The target is a VOC domain-containing protein. The site lies along two helices and their neighbouring loops and strand, where charged side chains mix with hydrophobic patches.

Target sequence: MIEALHHIQIAMPKGQEDIARDFYCGILGFVEVPKPDVLQGRGGVWFEAGQVRLHLGVEDPFVPAKKAHPGFQVASLDKVVRELRAHDLEVSGGDDLPDLKRVYIADPFGNRIELLELL

The binder is an antibody Fv, starting from: VH: EVQLVESGGGLVQPGGSLRLSCAASGFTFSVPFMNWVRQAPGKGLEWVGEILAKVLSYTTHYAESVKGRFTISRDDSKNSLYLQMNSLKTEDTAVYYCARPLRYRSRFTGKPDTGEPWGQGTTVTVSS VL: DIVMTQTPLSLSVTPGQPASISCKSSQSLVLLSGLILFNWVLQKPGQSPQRLIYEASIRASGVPDRFSGSGSGTDFTLKISRVEAEDVGVYYCMQSLDPLTFGQGTKLEIK

In silico complex, binder last:
């Protein structure tokens, strides 16, 4: 049956790939990976961090999802939030869970992202 | 205009206690991590500890020299930071500053802070 | 903890002459975005510390042009092109990456 998560795709606005690179690579530490040749010309951008494979696909018109979001695990949430705050990025809290702590951020397009640390 | 005003310093005997306060204005106090920094007479600046924001459950961290004796708290509704100092030692004699990290403009968000990262300080003297 | 090492610890300068202060950090202070979390602070006699340079090279409001900061990664330099009597004080380097640590200070005096 299902064995693993291979990748996740979220949406992005047409023509804003450089803004996505600045945020996901420049702030969150993803590395851009090339899309296959057959997909060139569709817009969008692919990123990787550790075992995470993140695809941003163009959706036109673009509306960010209000509730659906990826959850990314980080080694130290306190350190990550400190760096996000150094960039003057808004960070909001979620309810505490017994086995993890978490925060929410928005990417430049309004996509919700959860960042979490296992306790 | 960003302002941080420390108060509550004074003379106290070794083993005593003292509570410092810091009143903040000119920024959204609830957002930054807040810090205490001190300077002993004739010495350099020393980080004392920090308290994180509400989104991180106000977690605190301390320099080893004060751990177990000092407690940092904050009241975001009053724009106030506190330092409770217990079991004071003569080496705790210093000017104490409350401090915030600077914020910088990014291409995604707003404008940089233009004020000072700390206040004028309050003097604590621990002496027999 | 990020260790900040300043050299020299004291400096005696003839008015009008240049001065240079070095600071080295135990790890890089540059975020992936290129943002540099390194600062210079000046404490004049009898005063609280005041911000001098932020982001390694940007002068704070009211800081004269004779002050310049440079550096990247782990090595940072503050230069004063022509020292004036009002420049007397203790200069500290400071990092704000995790959480705040300071160099030992450099006392600048006039000969």
């Amino acid at each position: 049956m299902i064995e693993a998560l291979h990748h996740i795709q979220i949406a992005m606005p047409k023509g804003q790939e450089d803004i996505a690179r600045d945020f996901y690579c420049g702030i969150l530490g993803f590395v851009e990976v090339p899309k296959p040749d057959v997909l060139q010309g569709r817009g969008g951008v692919w990123f990787e961090a550790g075992q995470v494979r993140l695809h941003l696909g163009v959706e036109d018109p673009f509306v960010p999802a209000k509730k659906a979001h990826p959850g990314f695990q980080v080694a130290s949430l306190d350190k990550v939030v400190r760096e996000l705050r150094a960039h003057d990025l808004e960070v909001s809290g979620g309810d505490d869970l017994p086995d993890l702590k978490r925060v929410y951020i928005a990417d430049p397009f309004g996509n919700r992202i959860e960042l979490l640390e296992l306790l | 205009e960003v302002q941080l005003v420390e108060s509550g310093g004074g003379l106290v005997q070794p083993g005593g206690s003292l509570r410092l306060s810091c009143a903040a204005s000119g920024f959204t106090f609830s957002v930054p991590f807040m810090n205490w920094v001190r300077q002993a007479p004739g010495k350099g600046l020393e980080w004392v500890g920090e308290i994180l924001a509400k989104v991180l459950s106000y977690t605190t961290h301390y320099a080893e020299s004060v751990k177990g004796r000092f407690t940092i708290s904050r009241d975001d509704s009053k724009n106030s930071l506190y330092l409770q100092m217990n079991s004071l030692k003569t080496e705790d004699t210093a000017v104490y500053y409350c401090a915030r990290p600077l914020r910088y403009r990014s291409r995604f968000t707003g404008k940089p802070d233009t004020g000072e990262p700390w206040g004028q300080g309050t003097t604590v003297t621990v002496s027999s | 903890d990020i260790v900040m090492t300043q050299t020299p610890l004291s400096l005696s300068v003839t008015p009008g002459q240049p001065a240079s202060i070095s600071c080295k950090s135990s790890q890089s202070l540059v975020l992936l975005s290129g943002l540099i979390l390194f600062n210079w602070v000046l404490q004049k006699p009898g005063q609280s510390p005041q911000r001098l340079i932020y982001e390694a090279s940007i002068r704070a409001s009211g800081v004269p042009d004779r002050f310049s900061g440079s550096g990247s990664g782990t090595d940072f330099t503050l230069k004063i092109s022509r020292v004036e009597a009002e420049d007397v004080g203790v200069y500290y380097c400071m990092q704000s990456l995790d959480p705040l640590t300071f160099g030992q200070g450099t006392k600048l005096e006039i000969k």

Numbering runs sequentially along each chain, not by an antibody scheme. At the start, heavy CDR-H1 and CDR-H2 cover the target helix around V81 and R82, heavy CDR-H3 reaches target D22, F23 and I27, and light CDR-L1 sits over target A86 and H87. All structures and mutation effects here come from computational prediction, not measurement.

The first mutation is heavy V31Q, in CDR-H1. By the model's reckoning, this variant is a stronger binder than the starting design. Valine only grazes target R85. Glutamine lies against target R85, E90 and V91 and hydrogen-bonds to R85 and the V91 backbone, so its longer reach and polar tip probably explain the gain. The variant becomes the parent, the best design so far and the base for further mutations.

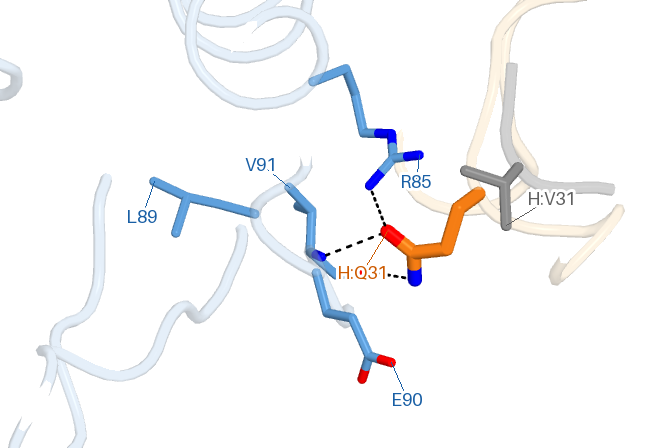
Heavy V31Q beside target R85, E90 and V91, with the old side chain gray, the new one orange and target residues blue. These views use one predicted model apiece and draw its polar contacts as dashes; the text follows the consensus of the predictions, so the two can differ.

Next is heavy R107F, in CDR-H3. Variant versus parent: they are predicted to bind about the same. The arginine only brushes target D22 in this parent, whereas phenylalanine settles against target D22, F23, I27, L89 and P108. However, heavy F108 gives up D22, F23 and I27, so one ring appears simply to replace another. The parent stays.

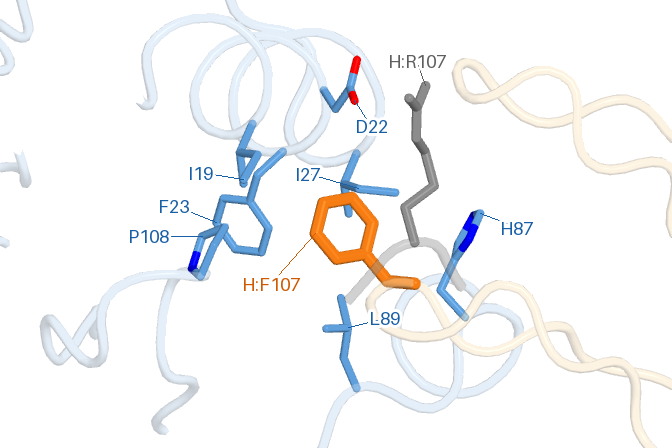
Heavy R107F with target D22, F23, I27, L89 and P108.

Following heavy Q31N and light S33N, in CDR-L1, the target is expected to be bound far worse than by the parent. In the parent, heavy Q31 hydrogen-bonds to target R85 and V91, and light S33 to target G26 and H87. The model cannot place the variant reliably, so its contacts are unknown. Asparagine may be too short at the first position or too bulky at the second. Both mutations are dropped.

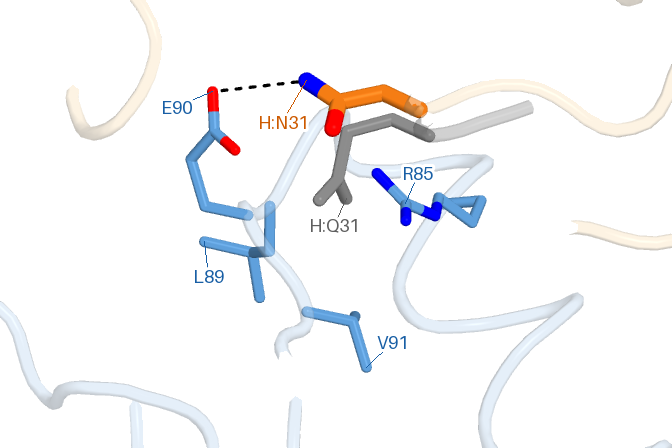
Heavy Q31N with target R85, E90 and V91.

The computed binding call for heavy Q31D is a loss. Aspartate might seem a natural partner for target R85, but it makes only a backbone hydrogen bond there, and the contacts with target E90 and V91 disappear. It is probably too short to reach V91, and its charge may sit poorly near E90. Glutamine stays.

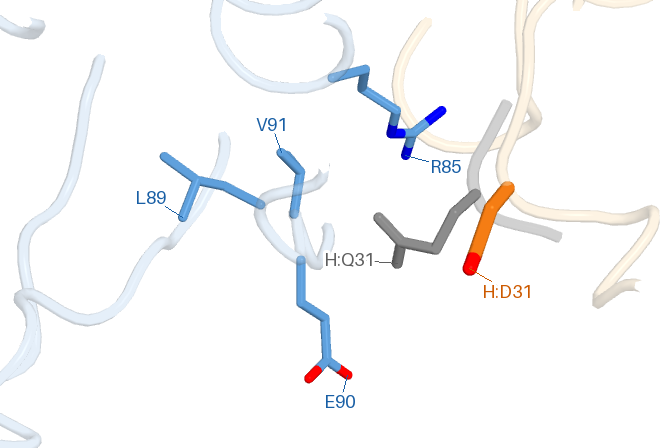
Heavy Q31D with target R85, E90 and V91.

With heavy S57R in CDR-H2 and heavy R103T in CDR-H3, predicted affinity increases. Serine hardly reaches target D96, while arginine forms a salt bridge with it. Threonine gives up the salt bridge from heavy 103 to target D88 but still rests against that residue. The new charge pair may drive the gain, though neither mutation is tested alone. Both enter the parent.

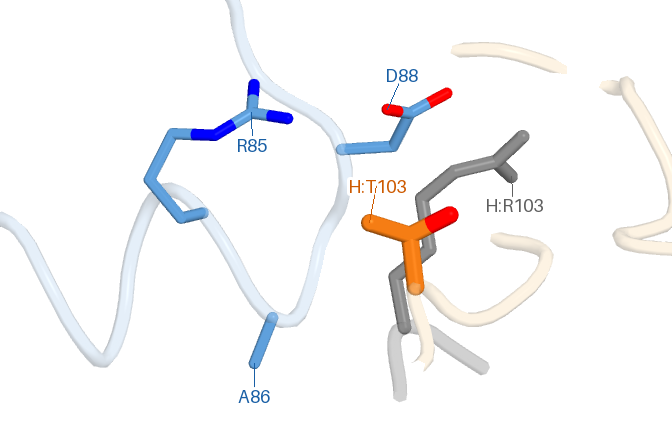
Heavy R103T with target R85, A86 and D88.

Given heavy R107F on this new parent, the model expects essentially unaltered binding. The arginine's salt bridge to target D22 is lost, and the new ring again takes over target F23 and I27 from heavy F108. The exchange seems to add nothing overall and is not kept.

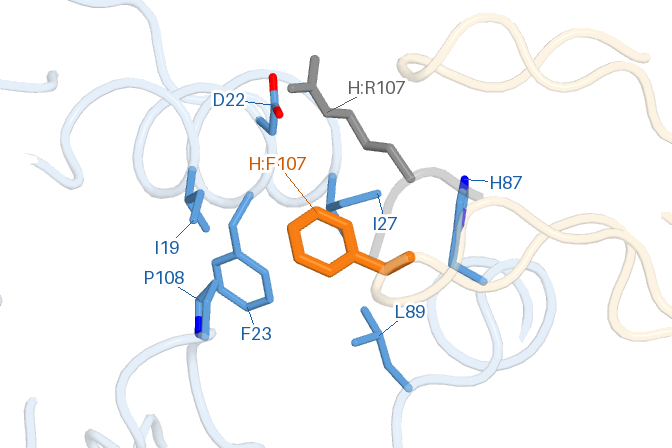
Heavy R107F near target D22, F23 and I27, with the old binder laid onto the new pose.

Heavy P32Y in CDR-H1 and heavy A53L in CDR-H2 make, by the model's reckoning, a stronger binder than the parent. Alanine has no steady target contact, whereas leucine leans on target R85, plausibly along its aliphatic stem. Heavy Q31 cedes its side-chain contacts with R85. Tyrosine, like proline before it, only skims the target. The contacts point toward leucine, but the two effects are not separated. Both mutations are carried forward.

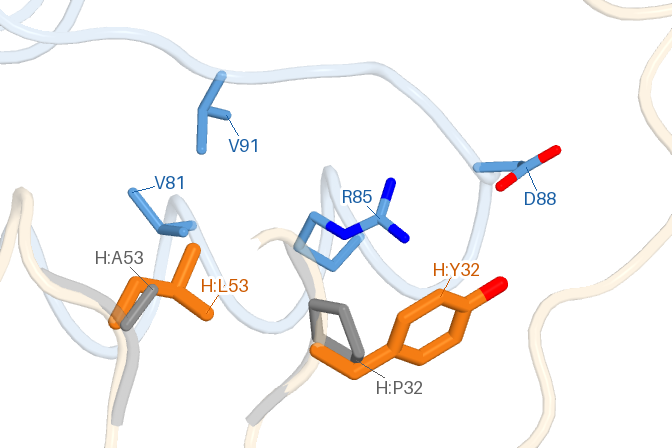
Heavy A53L and P32Y with target V81, R85, D88 and V91.

Heavy L53S with light S33T, versus the parent: the variant is predicted to bind far more weakly. Serine at heavy 53 loses the packing against target R85. Threonine at light 33 keeps a hydrogen bond to target H87 and touches G26 and I27, but loses the backbone hydrogen bond to G26, perhaps because its branch shifts the loop. Either loss could matter, and the parent stands.

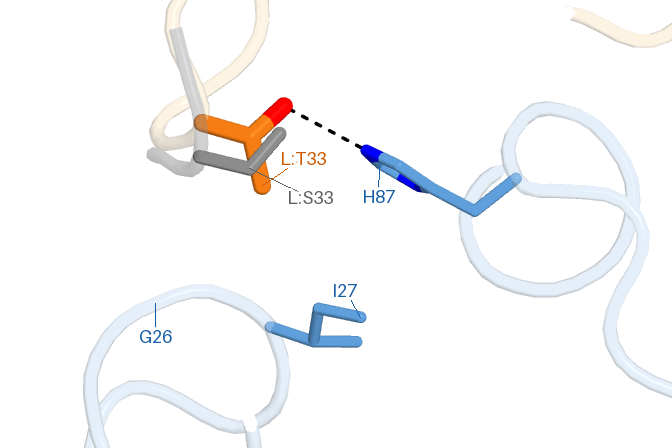
Light S33T with target G26, I27 and H87.

Following heavy S106R in CDR-H3 and light S33D, the target is predicted to be bound about as well as by the parent. Heavy 106 loses its hydrogen bond to the target H87 backbone, and arginine finds no steady partner. Aspartate at light 33 preserves the bonds to both target G26 and H87, which may be why the pair is tolerated. Neither is kept.

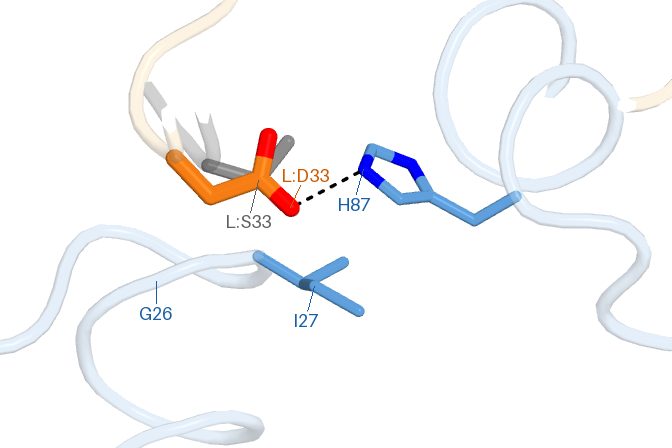
Light S33D with target G26, I27 and H87.

For heavy Y32D with heavy L52T, in CDR-H2, the modelled binding call is a loss. Aspartate gains a salt bridge to target R85, but threonine loses the leucine's contact with target D78, and heavy Y104 loses its backbone hydrogen bond to target A86. The added charge pair apparently cannot make up for the poorer fit. The parent stays.

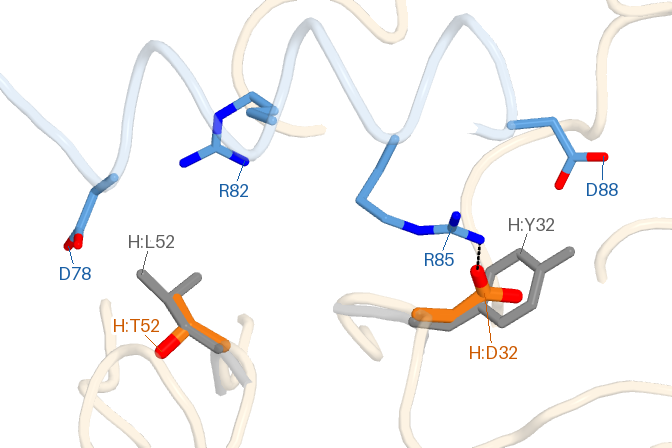
Heavy Y32D and L52T with target D78, R82, R85 and D88.

With heavy T103K and light P99V, in CDR-L3, predicted affinity is roughly maintained. Lysine restores a salt bridge to target D88 but gives up threonine's contact with target R85, possibly an even trade. Light 99 stays at the fringe of target R82 as either residue. The mutations are set aside.

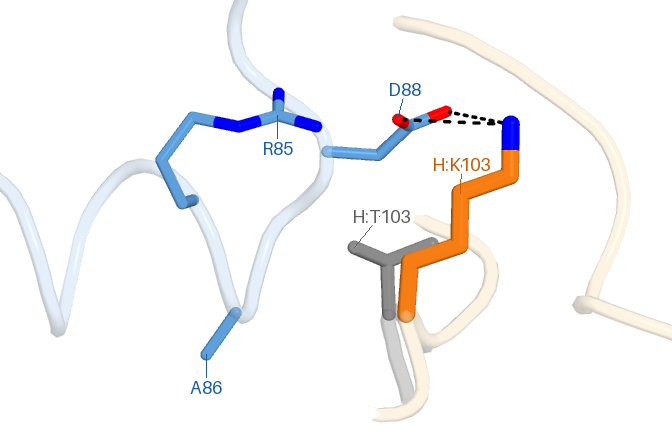
Heavy T103K with target R85, A86 and D88.

Given heavy L102P and T103S, both in CDR-H3, the model expects little change in binding. Heavy 102 has no steady target contact before or after. Serine replaces threonine's packing with hydrogen bonds to target D88 and the R85 backbone, while light D98 loses a salt bridge to target R82. These changes may offset one another, and the parent is retained.

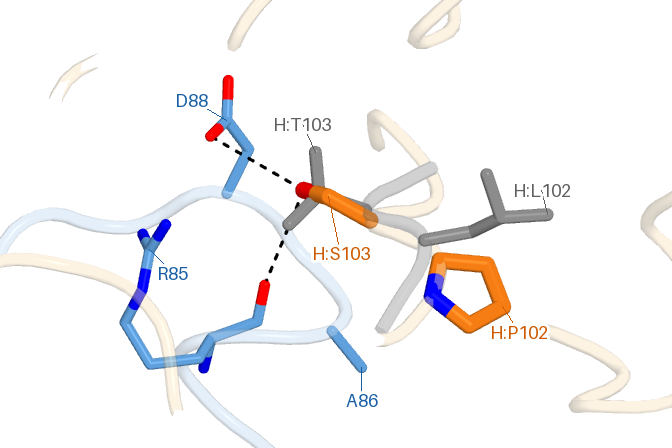
Heavy T103S and L102P with target R85, A86 and D88.

Heavy R107F with light L97D, in CDR-L3, is by the model's reckoning about as good a binder as the parent. Phenylalanine again trades the salt bridge to target D22 for the hydrophobic patch around target F23 and I27. Light 97 goes from a glancing contact with target R82 to a backbone hydrogen bond, while several CDR-H3 contacts lapse, which may cancel any benefit. Neither mutation is adopted.

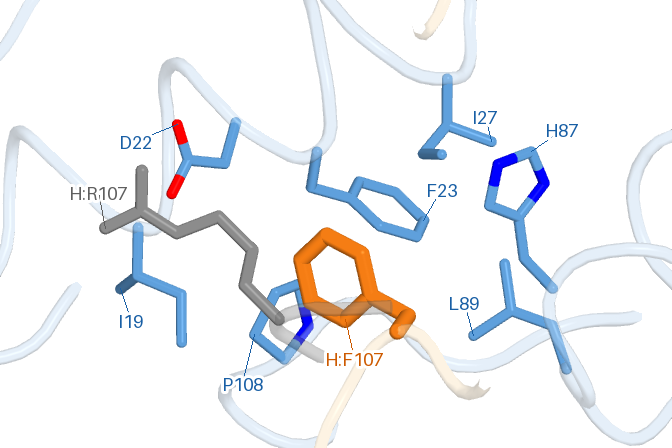
Heavy R107F near target D22, F23, I27 and L89, with the old binder laid onto the new pose.

Heavy Q31Y with heavy R57Y, versus the parent: the variant is predicted to bind more weakly. Tyrosine at heavy 31 hydrogen-bonds to target E90 but loses the bond to the V91 backbone. In this parent, heavy R57 bonds to the backbone of target L97 and L100, and tyrosine exchanges those links for one to target D96. Losing the hold on the target backbone is a plausible cause at either position. Both are dropped.

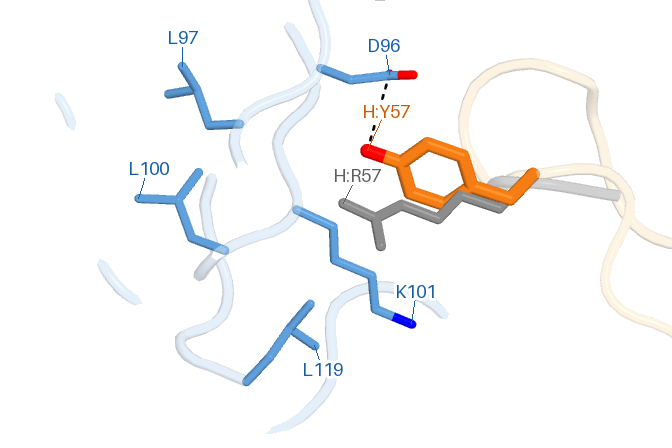
Heavy R57Y with target D96, L97, L100 and K101.

Following light L31H and S33Y, both in CDR-L1, the target is expected to be bound less well than by the parent. Histidine keeps leucine's contact with target E83 and adds a hydrogen bond. Tyrosine reaches over to target D22 but abandons serine's bonds to target G26 and H87, which looks like the costlier change, though it is not isolated. The parent stands.

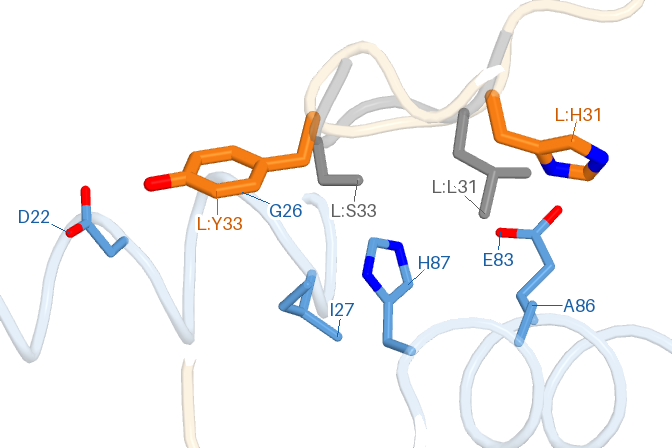
Light S33Y and L31H with target D22, G26, E83 and H87.

The best design overall carries heavy V31Q, P32Y, A53L, S57R and R103T, with the light chain unchanged. It is predicted to bind far better than the start, and its interface is modelled with confidence.

Final sequence: VH: EVQLVESGGGLVQPGGSLRLSCAASGFTFSQYFMNWVRQAPGKGLEWVGEILLKVLRYTTHYAESVKGRFTISRDDSKNSLYLQMNSLKTEDTAVYYCARPLTYRSRFTGKPDTGEPWGQGTTVTVSS VL: DIVMTQTPLSLSVTPGQPASISCKSSQSLVLLSGLILFNWVLQKPGQSPQRLIYEASIRASGVPDRFSGSGSGTDFTLKISRVEAEDVGVYYCMQSLDPLTFGQGTKLEIK

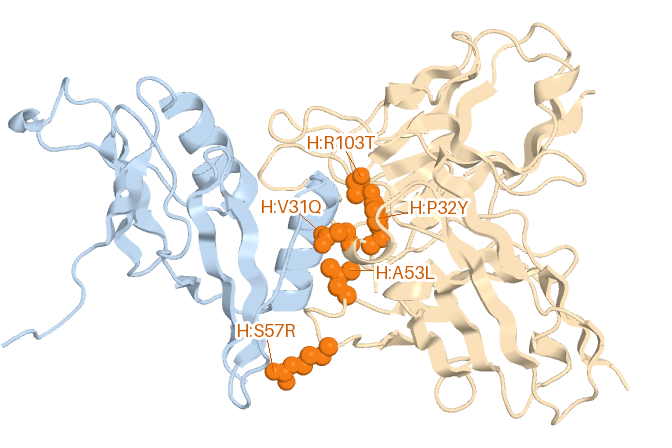
The whole final complex, with the target pale blue, the binder pale orange and side chains that differ from the start as orange spheres.

Against this target, the predictions favor side chains that reach exposed loop backbone and pack closely around target R85. The clearest case is glutamine at heavy 31, which reaches target V91 and outranks both valine and aspartate. Paired mutations support arginine at heavy 57, near target D96 to K101, and leucines at heavy 52 and 53, against target D78 and R85, alongside tyrosine at heavy 32. Light 33 appears to need a small residue that keeps the bonds to both target G26 and H87, as serine and aspartate do. Heavy 103 accepts several polar side chains. Heavy F33 on target V81 and R82, and the salt bridges from heavy E50 and light D98 to R82, also form part of the interface but are never varied.

One aromatic ring, heavy F108, seems enough for the patch at target F23 and I27, since a second at heavy 107 brings no predicted gain. The predictions argue against shortening heavy 31, replacing the leucines at heavy 52 and 53 with small polar residues, and giving up backbone hydrogen bonds to accommodate bulky tyrosines.